# Designing a minibinder for the regulator of nucleoside diphosphate kinase

The target is the regulator of nucleoside diphosphate kinase, a small bacterial protein. The site on it combines a largely hydrophobic patch of strands with neighboring loops and helices that offer backbone groups for hydrogen bonding.

Target sequence: MPPSILVSSHDLARLEAMLESSALNNHPAAAALADELGRARVVPPDQIPGDVVTMHSRIECEDELHGERHTLTLVYPHEADVQHSRISVLAPVGTALLGLSVGQSIDWRAPGGRDLRLRVTAVHDQPEAAGDFRR

The starting design is a helical minibinder of 90 residues: SSPEELIKKAEEVIESSEKQLEKILKENKDDKKKLKKKAKELNKKTKKELEKIEKKVKKNSDDEEIHLKLKYLIHNYLQDFQFLIIFLAR

Predicted structure:
Amino acid sequence: MPPSILVSSHDLARLEAMLESSALNNHPAAAALADELGRARVVPPDQIPGDVVTMHSRIECEDELHGERHTLTLVYPHEADVQHSRISVLAPVGTALLGLSVGQSIDWRAPGGRDLRLRVTAVHDQPEAAGDFRR
Amino acid sequence: SSPEELIKKAEEVIESSEKQLEKILKENKDDKKKLKKKAKELNKKTKKELEKIEKKVKKNSDDEEIHLKLKYLIHNYLQDFQFLIIFLAR
Repeated sequence: MPPSILVSSHDLARLEAMLESSALNNHPAAAALADELGRARVVPPDQIPGDVVTMHSRIECEDELHGERHTLTLVYPHEADVQHSRISVLAPVGTALLGLSVGQSIDWRAPGGRDLRLRVTAVHDQPEAAGDFRR
Repeated sequence: SSPEELIKKAEEVIESSEKQLEKILKENKDDKKKLKKKAKELNKKTKKELEKIEKKVKKNSDDEEIHLKLKYLIHNYLQDFQFLIIFLAR
């Protein structure tokens, strides 16, 4: 069973508004994210745990096979910048990480049909933990 | 070429890239160095093809929603591809 994810009500509202855009109409990545959001537990921003991956969180994750640590920041699509590890929530890897807690793993169907297993090892700079409920 | 035709062409490039990557992963599963090299070469080729399409759409259309749709399509795929290469680099 896929893990339950937690999404702040603020992030959900922004993500749903984004997904209603005509630019994303019939887009497979938008459908995948919408499916994830449809199964999410929604939590007010001031009640979301500090170890949950939220929009604009900087996270550490690792491939469970190699143990190598990777750092990225989960962002909206217009903010994406691969060189600075700012990964769009609409990219499949970003969709897979949204709403996970530290210690949770998710299977990521990487390009070319390869499945990898990613574990969230830390959440940093979570806006909600700093009292920023509007990012 | 219409923006819709260019978006469809980008989708076809992505589909072809995915099939080629699947073949690279299967054929080189026991040689991580060769796998990484072939994946990087494919990523560079795919990125170049998709960037040409993106430039053409920007030249041919002022419709911001069309530019954003194409940007989502292209950059979502390329980011996932690049992230996969990082895992292959181990």

The binder's third helix makes most of the contact, running from target A23 past L90 and V93 to W108 and L116. Its first helix rests against the target's P111, G112 and R114.

All structures and outcomes here are computed rather than measured, with each effect judged by comparing predicted interfaces. Every trial edits the incumbent, the best design so far, and edits always refer to the binder.

## Trial 1: L68R and R90K

Binder L68 rests on target A23, while R90, at the end of the chain, grazes target E68. The edited design is predicted to bind about as well, and the incumbent stays.

R68 hardly reaches A23, K90 settles against E68, and some packing along the third helix disappears. Small gains and losses may cancel.

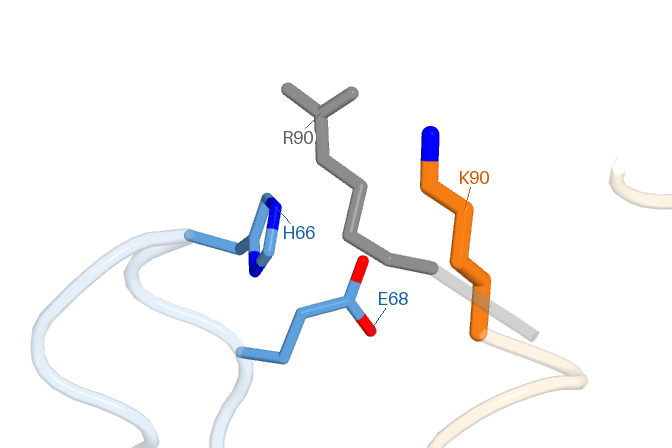
R90K beside target H66 and E68, with the old side chain in gray, the new one in orange and target residues in blue. Here and below, any dashes link polar atoms that lie close in one sampled model; the discussion ignores those that don't recur across predictions.

## Trial 2: L84V and L88P

In the third helix, L84 lies against target A110 and P111, and L88 only brushes target R114. The pair is predicted to impair binding and is dropped.

No reliable bound arrangement emerges. Valine may be too short for this surface, or proline may disturb the end of the helix.

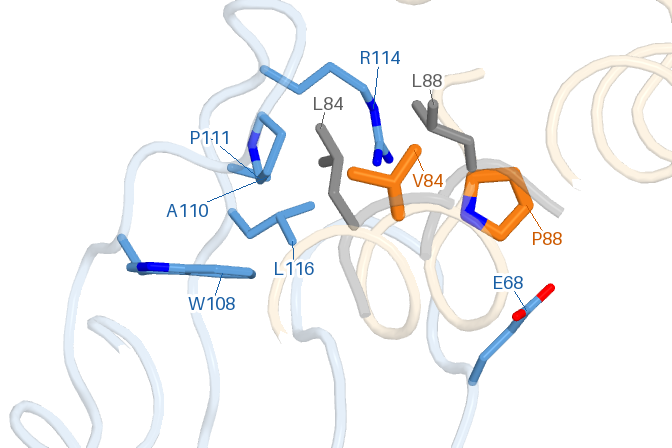
L84V and L88P with target W108, A110, P111 and R114.

## Trial 3: E18D and N76P

E18, in the first helix, touches target P111 and G112 and hydrogen bonds to the G112 backbone. N76, in the third, touches target L90 and A91 and bonds to the L90 backbone. The modelled interface improves greatly, and both edits enter the incumbent.

D18 keeps only the hydrogen bond, and P76 keeps only the packing. Elsewhere, the binder's Y72 backbone gains a bond to target H27, and binder L84 reaches target W108. Proline cannot donate a helical hydrogen bond, so it may free the Y72 carbonyl, one turn back, for H27. That is plausible, though neither edit is tested alone.

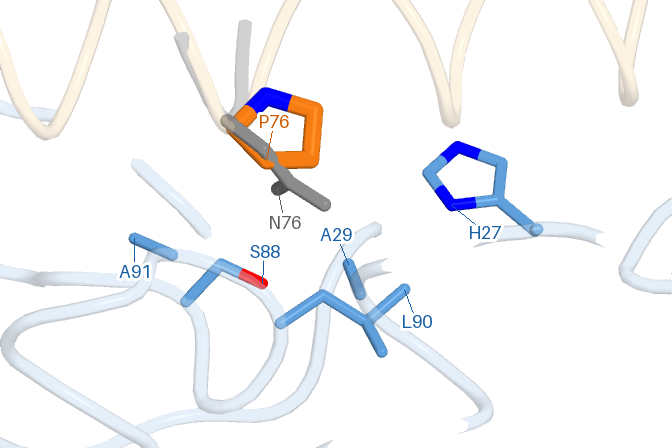
N76P with target H27, A29, S88, L90 and A91.

## Trial 4: E22K and R90N

Binder E22 contacts target G112, and R90 now lies against target E68 and H70. Predicted binding is essentially unchanged, so neither edit is kept.

K22 still meets G112, and N90 retains E68 alone. Tolerance of a charge reversal suggests that charge matters little at position 22.

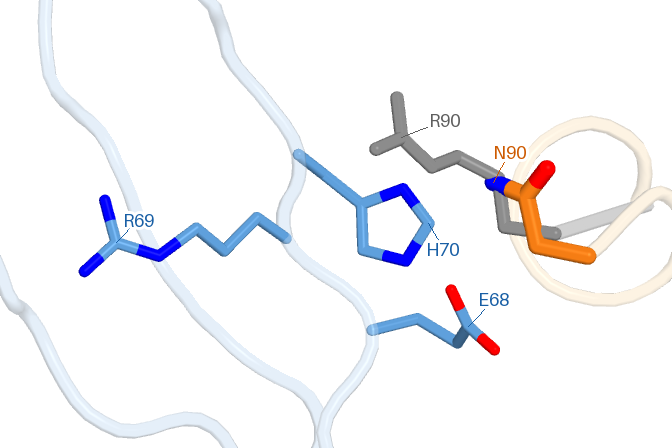
R90N near target E68, R69 and H70.

## Trial 5: D80Y and F87H

Binder D80 nestles among target P92, V93, W108 and P111, hydrogen bonding to W108 and the V93 backbone. F87 covers target D63, H70, L116 and L118. This variant is a far poorer predicted binder and is discarded.

The binder cannot be placed with confidence. Tyrosine is probably too bulky for the aspartate's niche, and the more polar histidine may suit the target's leucines less well.

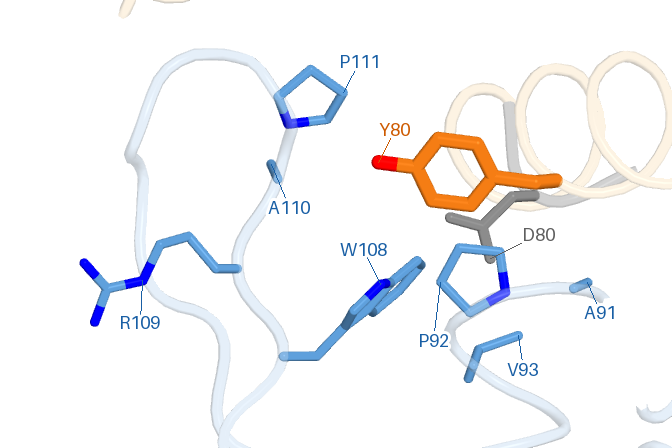
D80Y among target P92, V93, W108 and P111.

## Trial 6: L25F and Q79E

L25, in the first helix, touches target G112 and R114. Q79, in the third, contacts target V82 and hydrogen bonds to the S88 backbone. Together the edits are predicted to boost binding substantially, giving a new incumbent.

F25 leans on R114. E79 preserves the glutamine's contacts and adds target I87, while binder D80 loses its packing against V93. An aromatic ring can pair favorably with arginine, and a carboxylate is a strong hydrogen bond acceptor, so either edit could contribute.

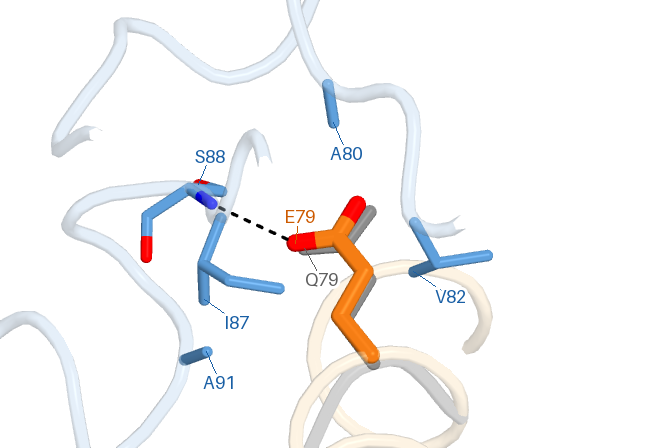
Q79E with target V82, I87 and S88.

## Trial 7: Y72R and D80A

Binder Y72 spreads over target A23, L24, P77 and L90, with its backbone bonded to H27. D80 bonds to target V93 and W108. The result is predicted to bind worse, and the incumbent stands.

The binder shifts. R72 bonds to the backbones of target N25 and N26 and touches N26 and H27, while binder A80 retains only P111. Binder K32 gains a salt bridge to target E68, but contacts with target S22 and A23 are lost. Removing both the ring and the carboxylate probably leaves less to hold the helix in place.

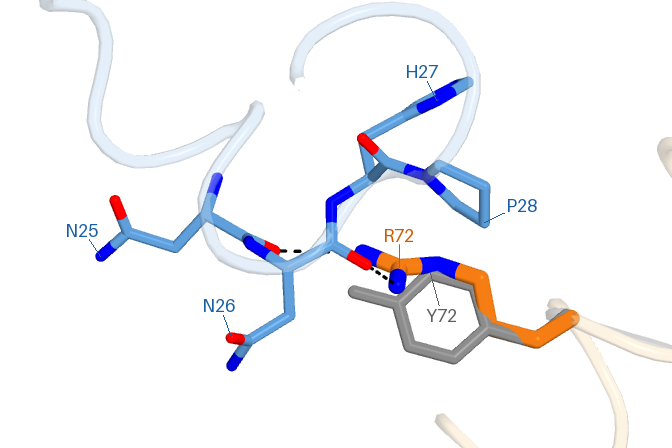
Y72R with target N25, N26, H27 and P28, the old binder superimposed on the new pose.

## Trial 8: E65D and D80L

E65, early in the third helix, touches target S22 and A23 and hydrogen bonds to S22. D80 sits between target P92, W108 and P111. Here the modelled interface deteriorates sharply, and both edits are rejected.

There is no trustworthy complex to inspect. Leucine resembles aspartate in shape but cannot make its side-chain hydrogen bonds, a likely cost, although E65D may play a part.

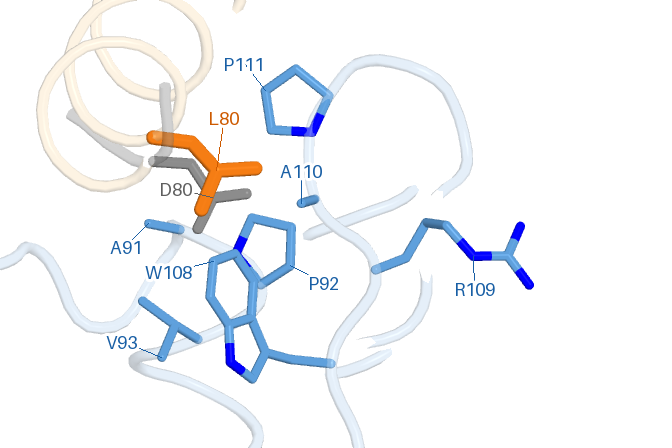
D80L with target P92, V93, W108 and P111.

## Trial 9: F83Y and R90F

Binder F83 sits among target H70, L72, V93 and W108, and R90 contacts target E68. These edits are predicted to diminish binding and are left behind.

Y83 loses H70 but keeps the rest, and F90 finds no stable partner. The added hydroxyl may be unwelcome in this mostly hydrophobic patch, or losing a polar neighbor for E68 may matter.

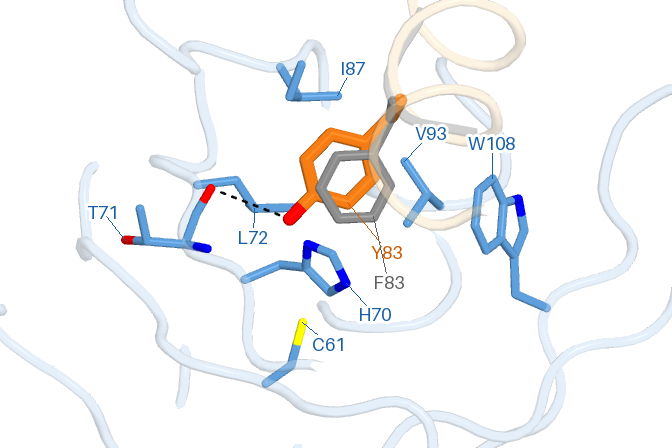
F83Y among target H70, L72, V93 and W108.

## Trial 10: D18E and E65L

Binder D18 bonds to the target's G112 backbone, while E65 bonds to target S22 and touches A23. The modelled interface holds about level, leaving the incumbent in place.

E18 keeps its bond and regains P111, though binder E22 slips off G112. L65 touches S22 and A23 without a hydrogen bond. Unless the edits offset each other, the S22 bond is dispensable and the gain in trial 3 owes more to the proline.

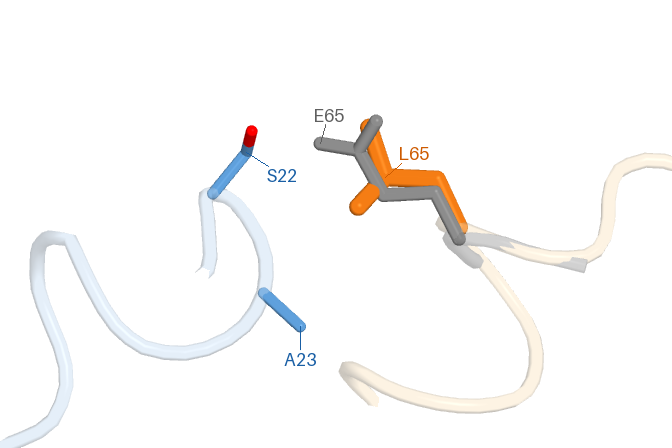
E65L beside target S22 and A23.

## Trial 11: D18S and P76M

D18 holds the backbone of target G112, and P76 fits against target L90 and A91. With both replaced, the design is predicted to bind far worse and is set aside.

S18 maintains the bond, but M76 leaves L90 and A91 for target H27 and A29. The bond between binder Y72 and H27 vanishes. This fits the idea that proline exposes a useful carbonyl, though a cost from serine cannot be excluded.

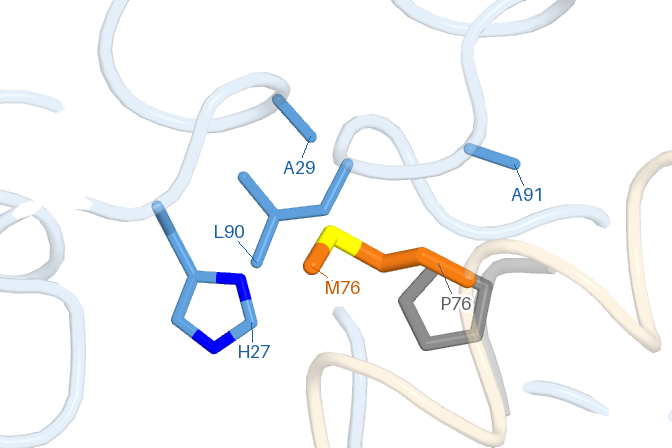
P76M with target H27, A29, L90 and A91.

## Trial 12: E65M and L84I

Binder E65 meets target S22 and A23, and L84 lies on target W108, A110 and P111. The variant is a poorer predicted binder, so the incumbent remains.

M65 keeps the packing without the S22 bond. I84 adds target L116, while binder F83 loses H70. The contacts do not clearly explain the result. Since leucine at 65 appears tolerable, isoleucine's branching close to the helix backbone is a possible cause.

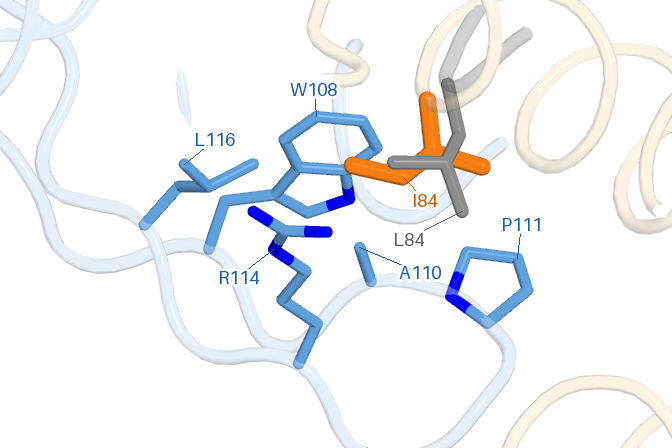
L84I with target W108, A110, P111 and L116.

## Trial 13: K69I and D80L

K69, in the third helix, rests on target A23, and D80 bonds to target V93 and W108. The combination is predicted to impair binding severely and is not kept.

The binder's placement is again uncertain. That has now happened with D80L alongside different partner edits, which points toward the missing carboxylate.

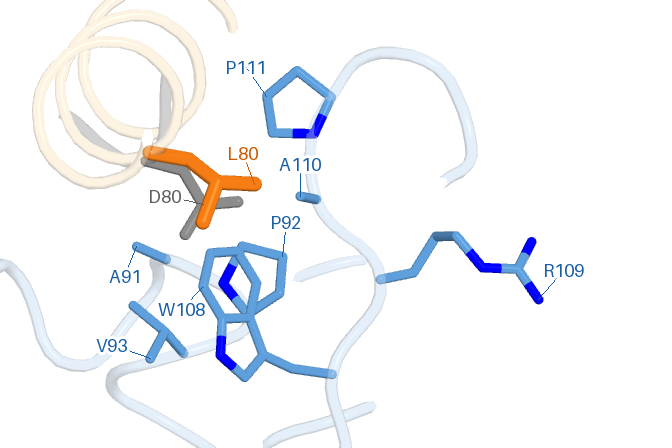
D80L amid target A91, P92, V93, W108 and P111.

## Trial 14: E65D and E79Q

Binder E65 hydrogen bonds to target S22. E79 touches target V82 and I87 and bonds to the S88 backbone. The modelled interface deteriorates, and the incumbent is unchanged.

The shorter D65 loses its bond and only skims S22 and A23. Q79 keeps V82 and S88 but gives up I87. Read with trial 6, this suggests a preference for glutamate at 79, without isolating it.

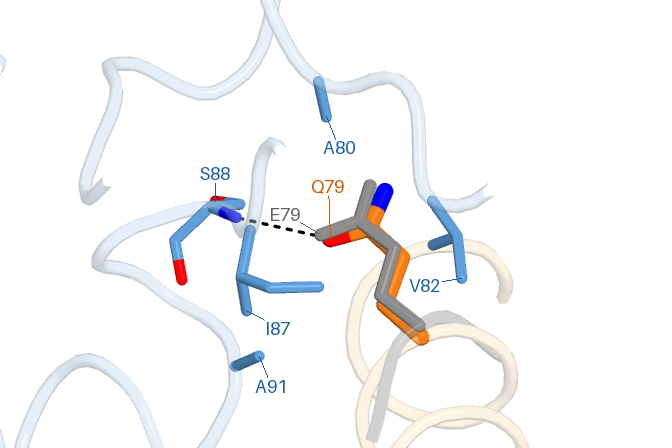
E79Q with target V82, I87 and S88.

## Trial 15: K69I and D80E

Binder K69 contacts target A23, and D80 occupies its niche beside target V93 and W108. This pair is predicted to diminish binding greatly and is dropped.

I69 still touches A23, and E80 reproduces the aspartate's hydrogen bonds. However, binder E79 loses its bond to S88, and F83 loses H70. The longer side chain may reach its partners only by displacing the helix, although K69I could also contribute. Trial 13 differs only at position 80, so glutamate does preserve a defined pose where leucine does not.

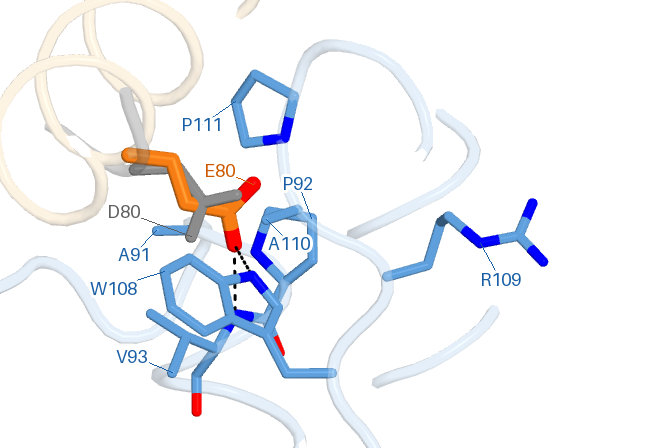
D80E among target P92, V93, W108 and P111.

## Trial 16: E65D and I86K

E65 bonds to target S22, and I86, near the other end of the third helix, makes only glancing contact with target H70. The edits are predicted to improve binding, and both are carried forward.

D65 again hardly meets S22 and A23. K86 lies against H70, bonds to it through the binder backbone and also hydrogen bonds to target S85. Lysine's long, polar-tipped side chain seems suited to this rim and is the likelier source of the gain, though it is not tested alone.

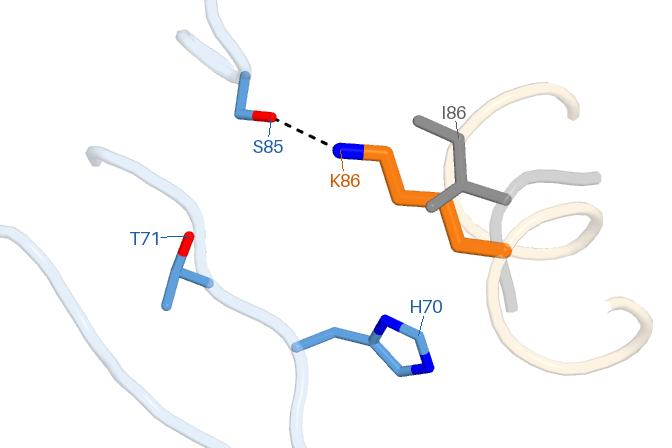
I86K with target H70, T71 and S85.

## The resulting design

The best design overall comes from trial 16 and carries E18D, L25F, E65D, N76P, Q79E and I86K. It is predicted to bind far better than the start, with a confidently modelled interface.

Final sequence: SSPEELIKKAEEVIESSDKQLEKIFKENKDDKKKLKKKAKELNKKTKKELEKIEKKVKKNSDDEDIHLKLKYLIHPYLEDFQFLIKFLAR

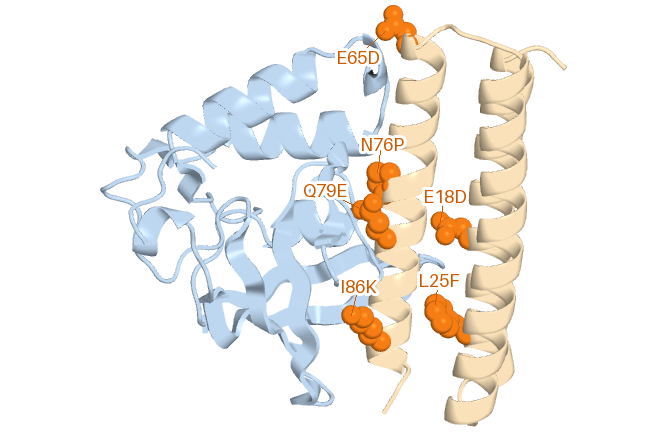
The whole final complex, with the target in pale blue, the binder in pale orange and side chains that differ from the start as orange spheres.

## What this target wants from a binder

The predictions favor a helix centered on aspartate at binder position 80, bonded to target W108 and the V93 backbone. Hydrophobic side chains follow it: F83 against target L72 and V93, L84 against A110 and P111, and F87 against L116 and L118. On the other side, binder Y72 and P76 cover target L90, with the proline apparently enabling a backbone bond to H27.

Around this core, the favored designs place glutamate at 79 by target S88, lysine at 86 by H70 and S85, and phenylalanine at 25 by R114. Binder positions 18, 22, 65, 68 and 90 appear more forgiving.

Because the edits come in pairs, each preference remains an inference. The predictions argue most consistently against replacing D80, even with glutamate. They also disfavor the designs carrying arginine at 72, methionine at 76, more polar rings at 83 or 87, valine or isoleucine at 84, or proline at 88.